Designing a minibinder for a ketosteroid isomerase homolog

The target, a ketosteroid isomerase homolog from Actinomycetes: MTTDHDVLRQHIAEWVELFNRGDAAAVDEFYADDGLLVPVPGHPVSGPARTAATQYLMDRGARMSAEVRRCYVAGDIALLIVDWALEGIGMVGTATDVLRREADGRWRYVIDNPAGVG

The starting 77-residue binder: QSIDSYLSFLNEENREAFKKLIESGDLEAAVELIMKAKGIKRSDVASPKEIAERIRERYGDDPQALIIVLILVLILQ

This is the structural model for those sequences.
Amino acid sequence: MTTDHDVLRQHIAEWVELFNRGDAAAVDEFYADDGLLVPVPGHPVSGPARTAATQYLMDRGARMSAEVRRCYVAGDIALLIVDWALEGIGMVGTATDVLRREADGRWRYVIDNPAGVG
Amino acid sequence: QSIDSYLSFLNEENREAFKKLIESGDLEAAVELIMKAKGIKRSDVASPKEIAERIRERYGDDPQALIIVLILVLILQ
């Protein structure tokens, strides 16, 4: 019944909901253990550094919104193009996110890249 | 194509010094360098030590965590 595209869109929606709660540890389950966040072009982070970067972005106090523009699935790998905004501080972007379906069946970020091609 | 464009408010000497401080994990010195470059007086804000301690307390002890948070502070001013 639920397609991979539906699951992946729900992943983004749930991530955004937890982001807006302001506790970066709460979103760690959305990432593969070695999953990268690229908060600044050229500076990927994982583990505790990823959590810290996410918490800093949350601490700016703006609410995030996001919409999946494109979703491409090739087996256990997905590429999402996600339009996002941090309302109130004027930050917007189009992310290029890579997710992997893991052994437990859950899709997790391998690369969370909010700047996209920038 | 790294942090240099985000550090355009620093002259070349200070950009290289900042990179070395980040690489060595000396967050207090990195904060002090930014305050000096922006003309922020110690009497106007918390000291570099206090700022570094606040970042460490909020965002953790991991050296890469401290480094990336300071980079984000610079970029999202």

The site spans a target loop around P39 to V45 and a helical stretch from P48 to R60, largely nonpolar but including Q55 and D59. All structures and outcomes here are computed predictions, not laboratory measurements. Each candidate is built from and compared with the current lead, the best design so far.

1. What does I68V do in binder helix 4, where isoleucine rests against target P39, H43, V45 and A53? Prediction: It is expected to hurt badly. No reliable placement of the binder emerges, suggesting that the starting interface depends on isoleucine's extra reach.

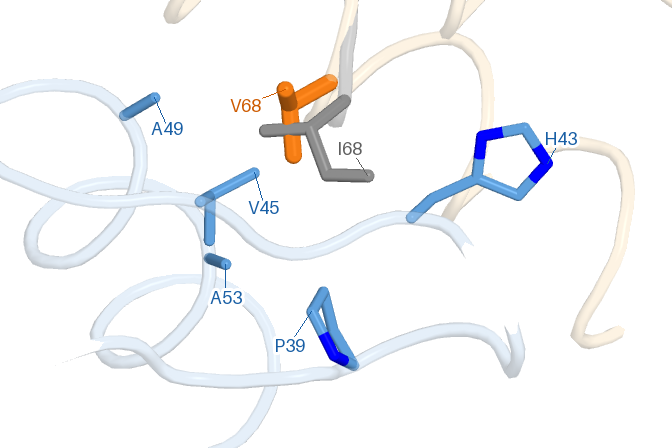
I68V beside target P39, H43, V45 and A53, with the old side chain gray, the new one orange and target residues blue. In every panel, a dashed line is a polar contact in that particular model; the text counts only contacts that most of the models share.

2. What about L76F in helix 4, where leucine meets target Y56, R60 and M91 and its backbone hydrogen-bonds to R60? Prediction: This swap is expected to help greatly, and becomes the current lead. Phenylalanine keeps those neighbors, without the hydrogen bond, and adds target L57. Its broad ring probably covers the patch more fully.

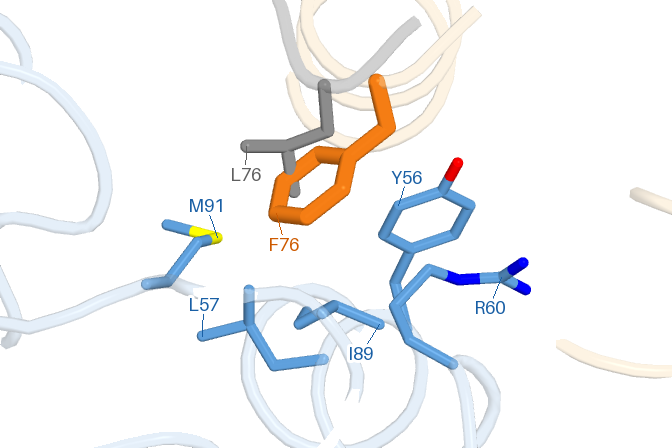
L76F among target Y56, L57, R60 and M91.

3. Binder loop residue Y6 touches target V40 and hydrogen-bonds to the P41 backbone. How does Y6W fare? Prediction: It is expected to hurt considerably. Tryptophan reaches target P39, V40, H43 and V45, but the hydrogen bond goes, the binder shifts, and its I3, A65 and I68 lose contacts. The larger ring may fit poorly with its present neighbors.

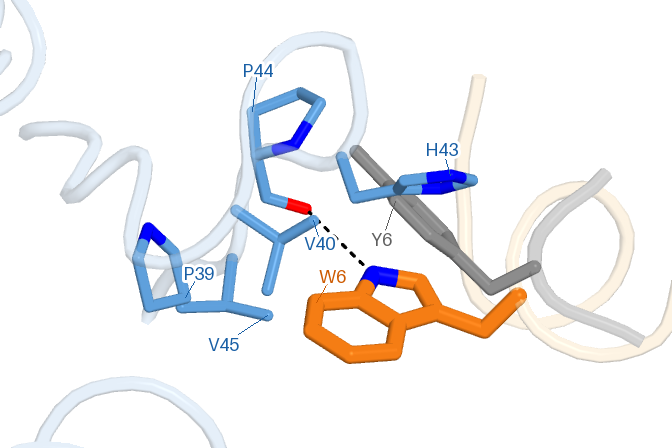
Y6W near target P39, V40, H43 and V45, with the old binder overlaid on the new pose.

4. Does S2N matter, in a binder loop where serine only grazes target G42? Prediction: The swap is expected to hurt. Asparagine sits more fully against G42, so the contacts do not explain the decline.

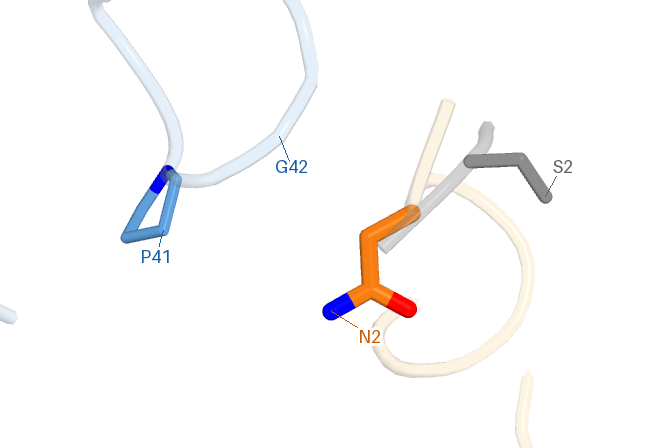
S2N beside target P41 and G42.

5. What if Y6W comes with D62N and Q64D? Binder Y6 engages target V40 and P41, loop residue D62 meets target P48, and Q64 in helix 4 brushes target A49. Prediction: Together they are expected to hurt badly. The binder moves, its W6 meets target V40, H43 and V45, and the other new residues make no lasting contact. No single swap can be blamed.

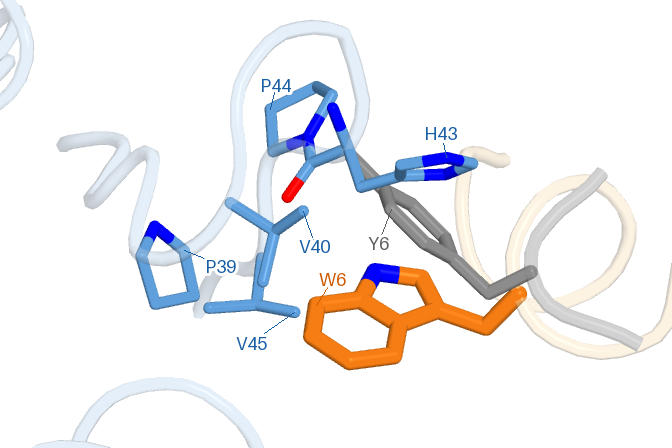
Y6W near target V40, H43 and V45, with the old binder overlaid on the new pose.

6. How does I3V affect the binder loop, where isoleucine leans on target H43? Prediction: This candidate is expected to hurt. Valine still touches H43, but binder Y6 loses its hydrogen bond to target P41, so the cost may be indirect.

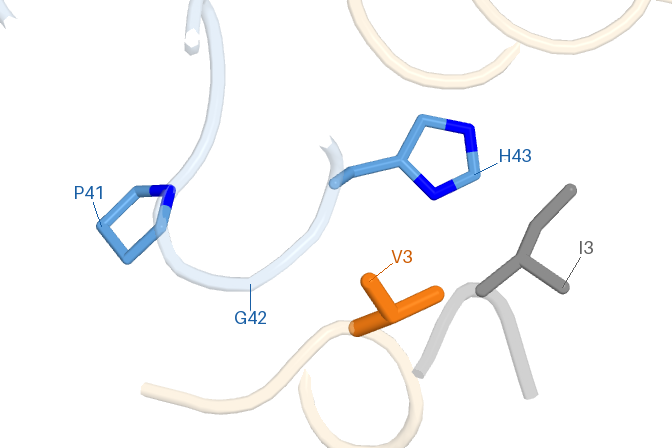
I3V beside target P41, G42 and H43.

7. What follows from A65Y in helix 4, where alanine sits against target A49? Prediction: Tyrosine is expected to hurt severely. The binder has no dependable position, plausibly because the ring is too bulky for this close approach between helices.

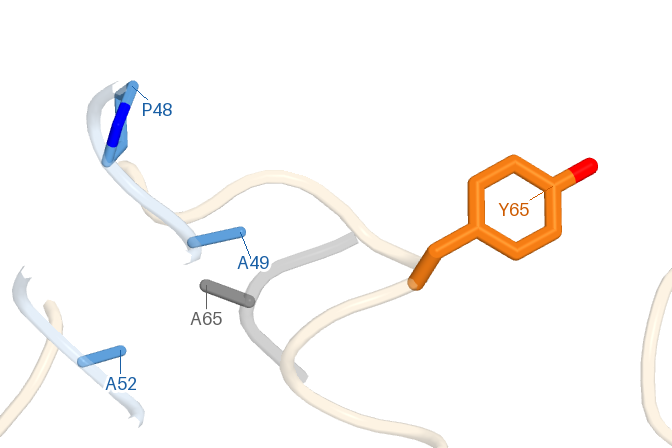
A65Y overlaid on the earlier pose, near target P48, A49 and A52.

8. How do Y6W, Q64D and I68V fare together? Binder Y6 engages target V40 and P41, binder Q64 grazes target A49, and binder I68 meets target P39, H43, V45 and A53. Prediction: The combination is expected to help, and all three swaps enter the current lead. In a shifted pose, binder W6 covers target P39, V40, H43 and V45 and hydrogen-bonds to the H43 and P44 backbones. Binder S5 also bonds to target H43, while V68 keeps only target V45 and D64 stays peripheral. Since Y6W and I68V each hurt alone, the smaller valine may make room for tryptophan, though Q64D could contribute.

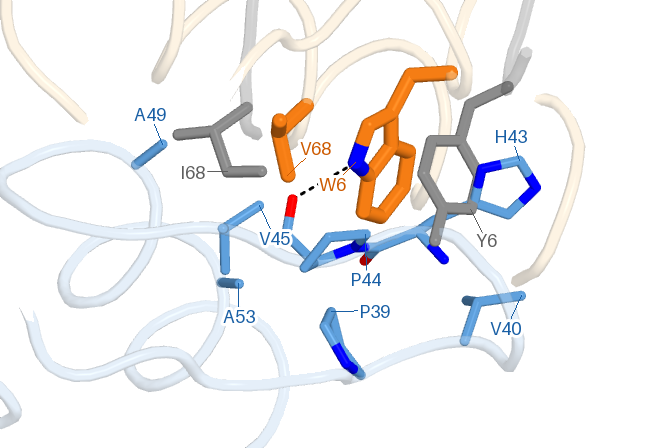
Y6W and I68V near target P39, V40, H43 and V45, with the old binder overlaid on the new pose.

9. What does I3V do now that binder I3 has no consistent target partner? Prediction: Here it is expected to help, and it joins the current lead. Valine has no steady partner either. Binder Q1 gains target V45, while binder W6 loses its bond to target P44. These changes offer no clear explanation.

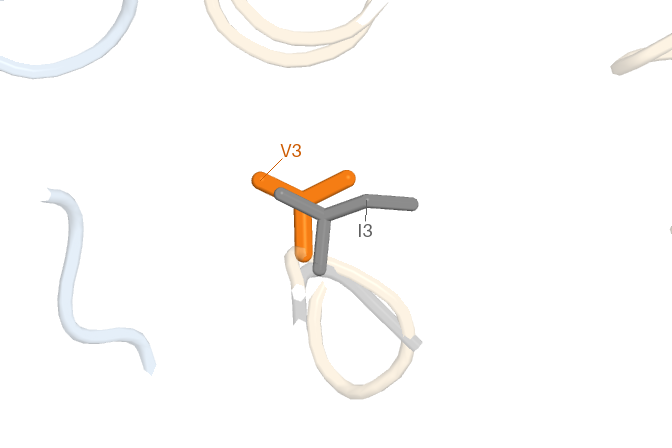
I3V, with no target residue close enough to draw.

10. What happens with W6Y, given that this loop tryptophan covers target P39, V40, H43 and V45 and bonds to the H43 backbone? Prediction: The reversal is expected to hurt greatly. Tyrosine touches only target V40 and P41, the pose changes, and binder Q1 loses its contacts. This arrangement apparently relies on the larger ring.

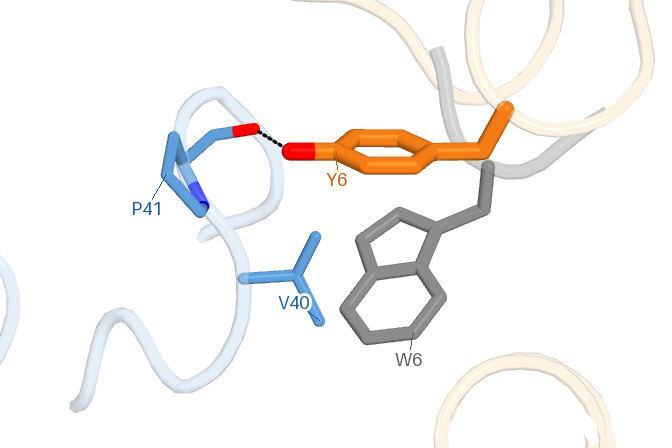
W6Y near target V40 and P41, with the old binder overlaid on the new pose.

11. What about the loop swaps S5T, W6F and Q77Y? Binder S5 hydrogen-bonds to target G42 and H43, W6 covers the target loop, and the Q77 backbone bonds to target R60. Prediction: They are expected to hurt substantially. None of the new residues holds a steady contact. Phenylalanine lacks tryptophan's hydrogen-bond donor, which may matter, but the effects cannot be separated.

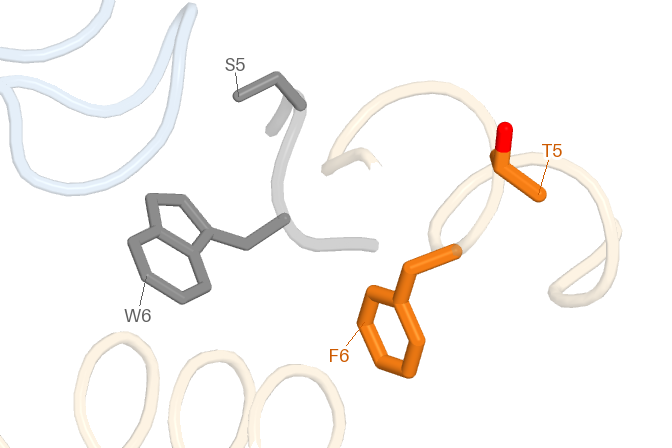
W6F and S5T, with the old binder overlaid on the new pose and no target residue close enough to draw.

12. How do R58E, Y59E and V68N act together? R58 in binder helix 3 touches target Q55 and forms a salt bridge with target D59. Binder loop residue Y59 meets target A52, Q55, Y56 and D59, and binder V68 meets target V45. Prediction: This set is expected to hurt severely, and no convincing complex emerges. The glutamates may repel target D59, and asparagine may suit a nonpolar contact poorly.

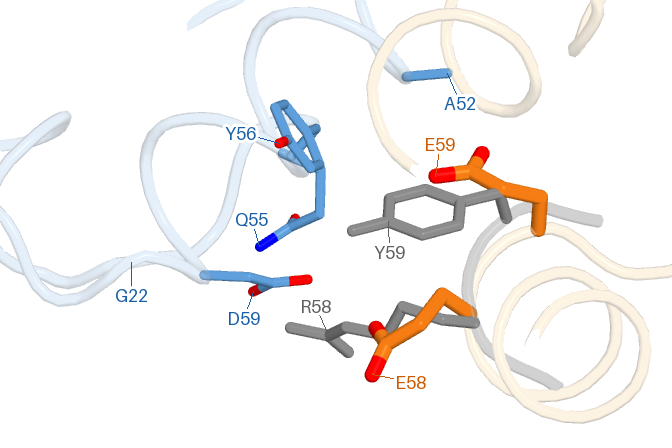
R58E and Y59E overlaid on the earlier pose, near target A52, Q55, Y56 and D59.

13. Does L72I matter in helix 4, where leucine lies against target A53 and Y56? Prediction: Isoleucine is expected to hurt. It keeps Y56 but loses A53, and binder S5 and W6 lose bonds to the target backbone. Branching nearer the main chain probably fits less well.

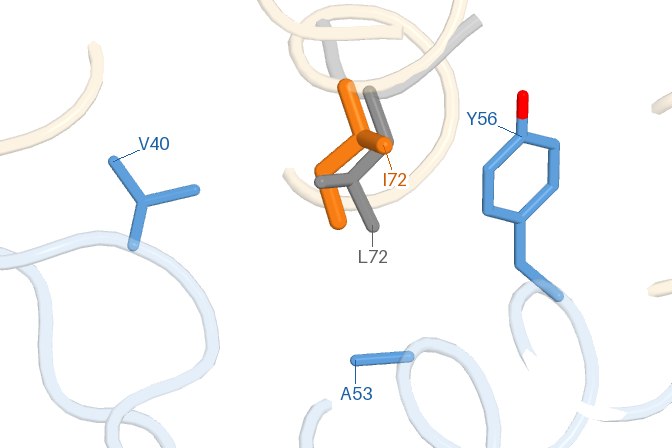
L72I beside target V40, A53 and Y56.

14. What does R58Y do in helix 3, where arginine touches target Q55 and pairs with target D59? Prediction: It is expected to hurt badly. The binder's placement becomes uncertain, likely because uncharged tyrosine cannot supply the salt bridge.

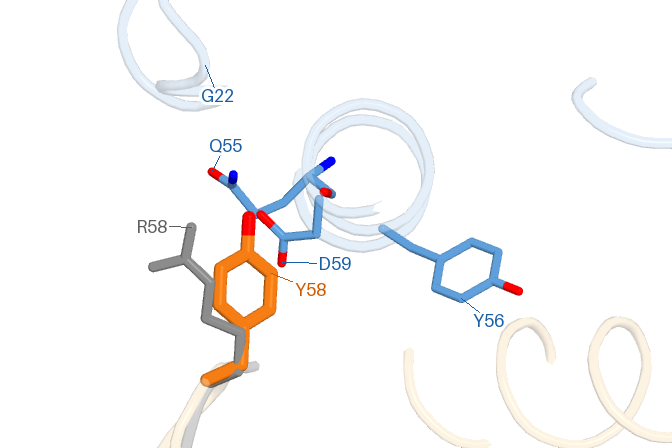
R58Y overlaid on the earlier pose, near target Q55, Y56 and D59.

15. What if helix 4 takes A65S, V68F and L72F? The alanine skims target P48, A49 and A52, the valine meets target V45, and the leucine meets target A53 and Y56. Prediction: The trio is expected to hurt greatly, leaving no trustworthy pose. The added rings may crowd the interface, though no swap is isolated.

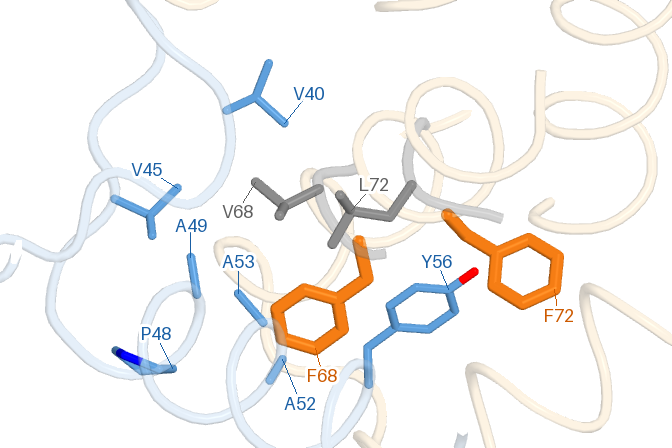
V68F and L72F near target V45, A52, A53 and Y56.

16. How does Y59L fare, where the binder's loop tyrosine lies against target A52, Q55 and Y56 and hydrogen-bonds to target D59? Prediction: Leucine is expected to hurt considerably. It retains only A52, suggesting that tyrosine's ring, hydroxyl or both matter.

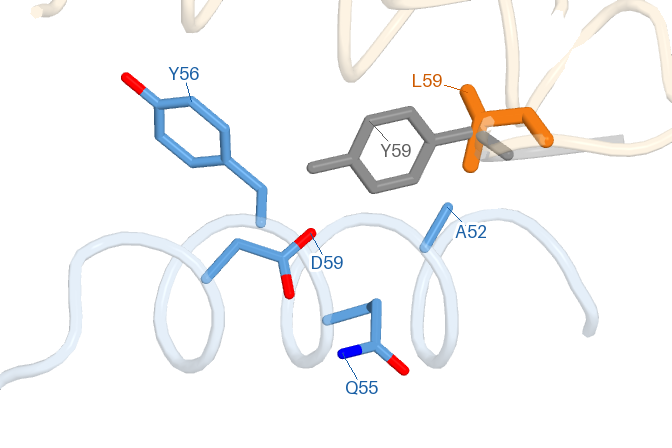
Y59L beside target A52, Q55, Y56 and D59.

17. What comes of D62E, A65L and F76M? Binder loop residue D62 touches target P48. In helix 4, A65 skims target P48, A49 and A52, and F76 now rests on target V40 and H43. Prediction: These swaps are expected to hurt badly. The binder shifts, and none of the new residues keeps a stable contact. Bulk at position 65 may contribute, as with A65Y.

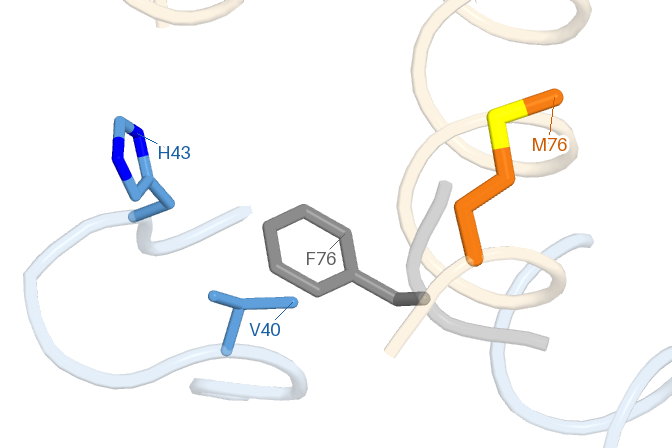
F76M near target V40 and H43.

The best design is candidate 9, which carries I3V, Y6W, Q64D, I68V and L76F and is predicted to be far better than the start: QSVDSWLSFLNEENREAFKKLIESGDLEAAVELIMKAKGIKRSDVASPKEIAERIRERYGDDPDALIVVLILVLIFQ

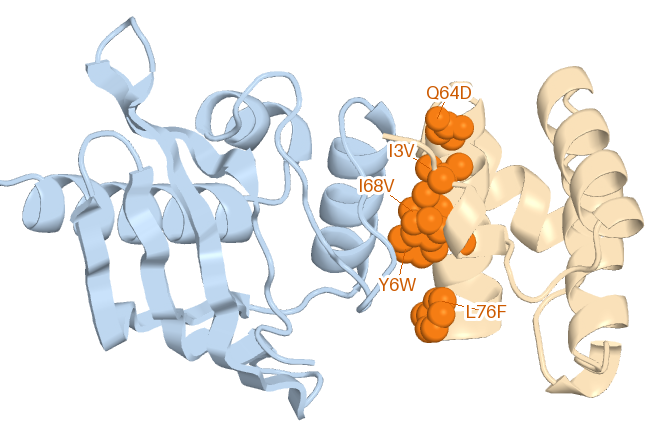
The final complex, with the target pale blue, the binder pale orange and side chains that differ from the start as orange spheres.

What does this target want from a binder? Against the target loop, the predictions favor tryptophan at binder position 6 together with valine at 68, a pairing that helps in the company of D64 and F76. Binder S5 adds hydrogen bonds there, and phenylalanine is favored over leucine at 76. Against the target helix, they favor a positive arginine at 58 and a hydrogen-bonding tyrosine at 59, both engaging target D59, with leucine at 72 on target A53 and Y56.

The predictions disfavor bulk at binder position 65, isoleucine at 72, replacing R58 or Y59, and the combination that puts rings at 68 and 72. They also favor judging swaps in context, since I3V, Y6W and I68V each hurt in one setting yet belong to the best design.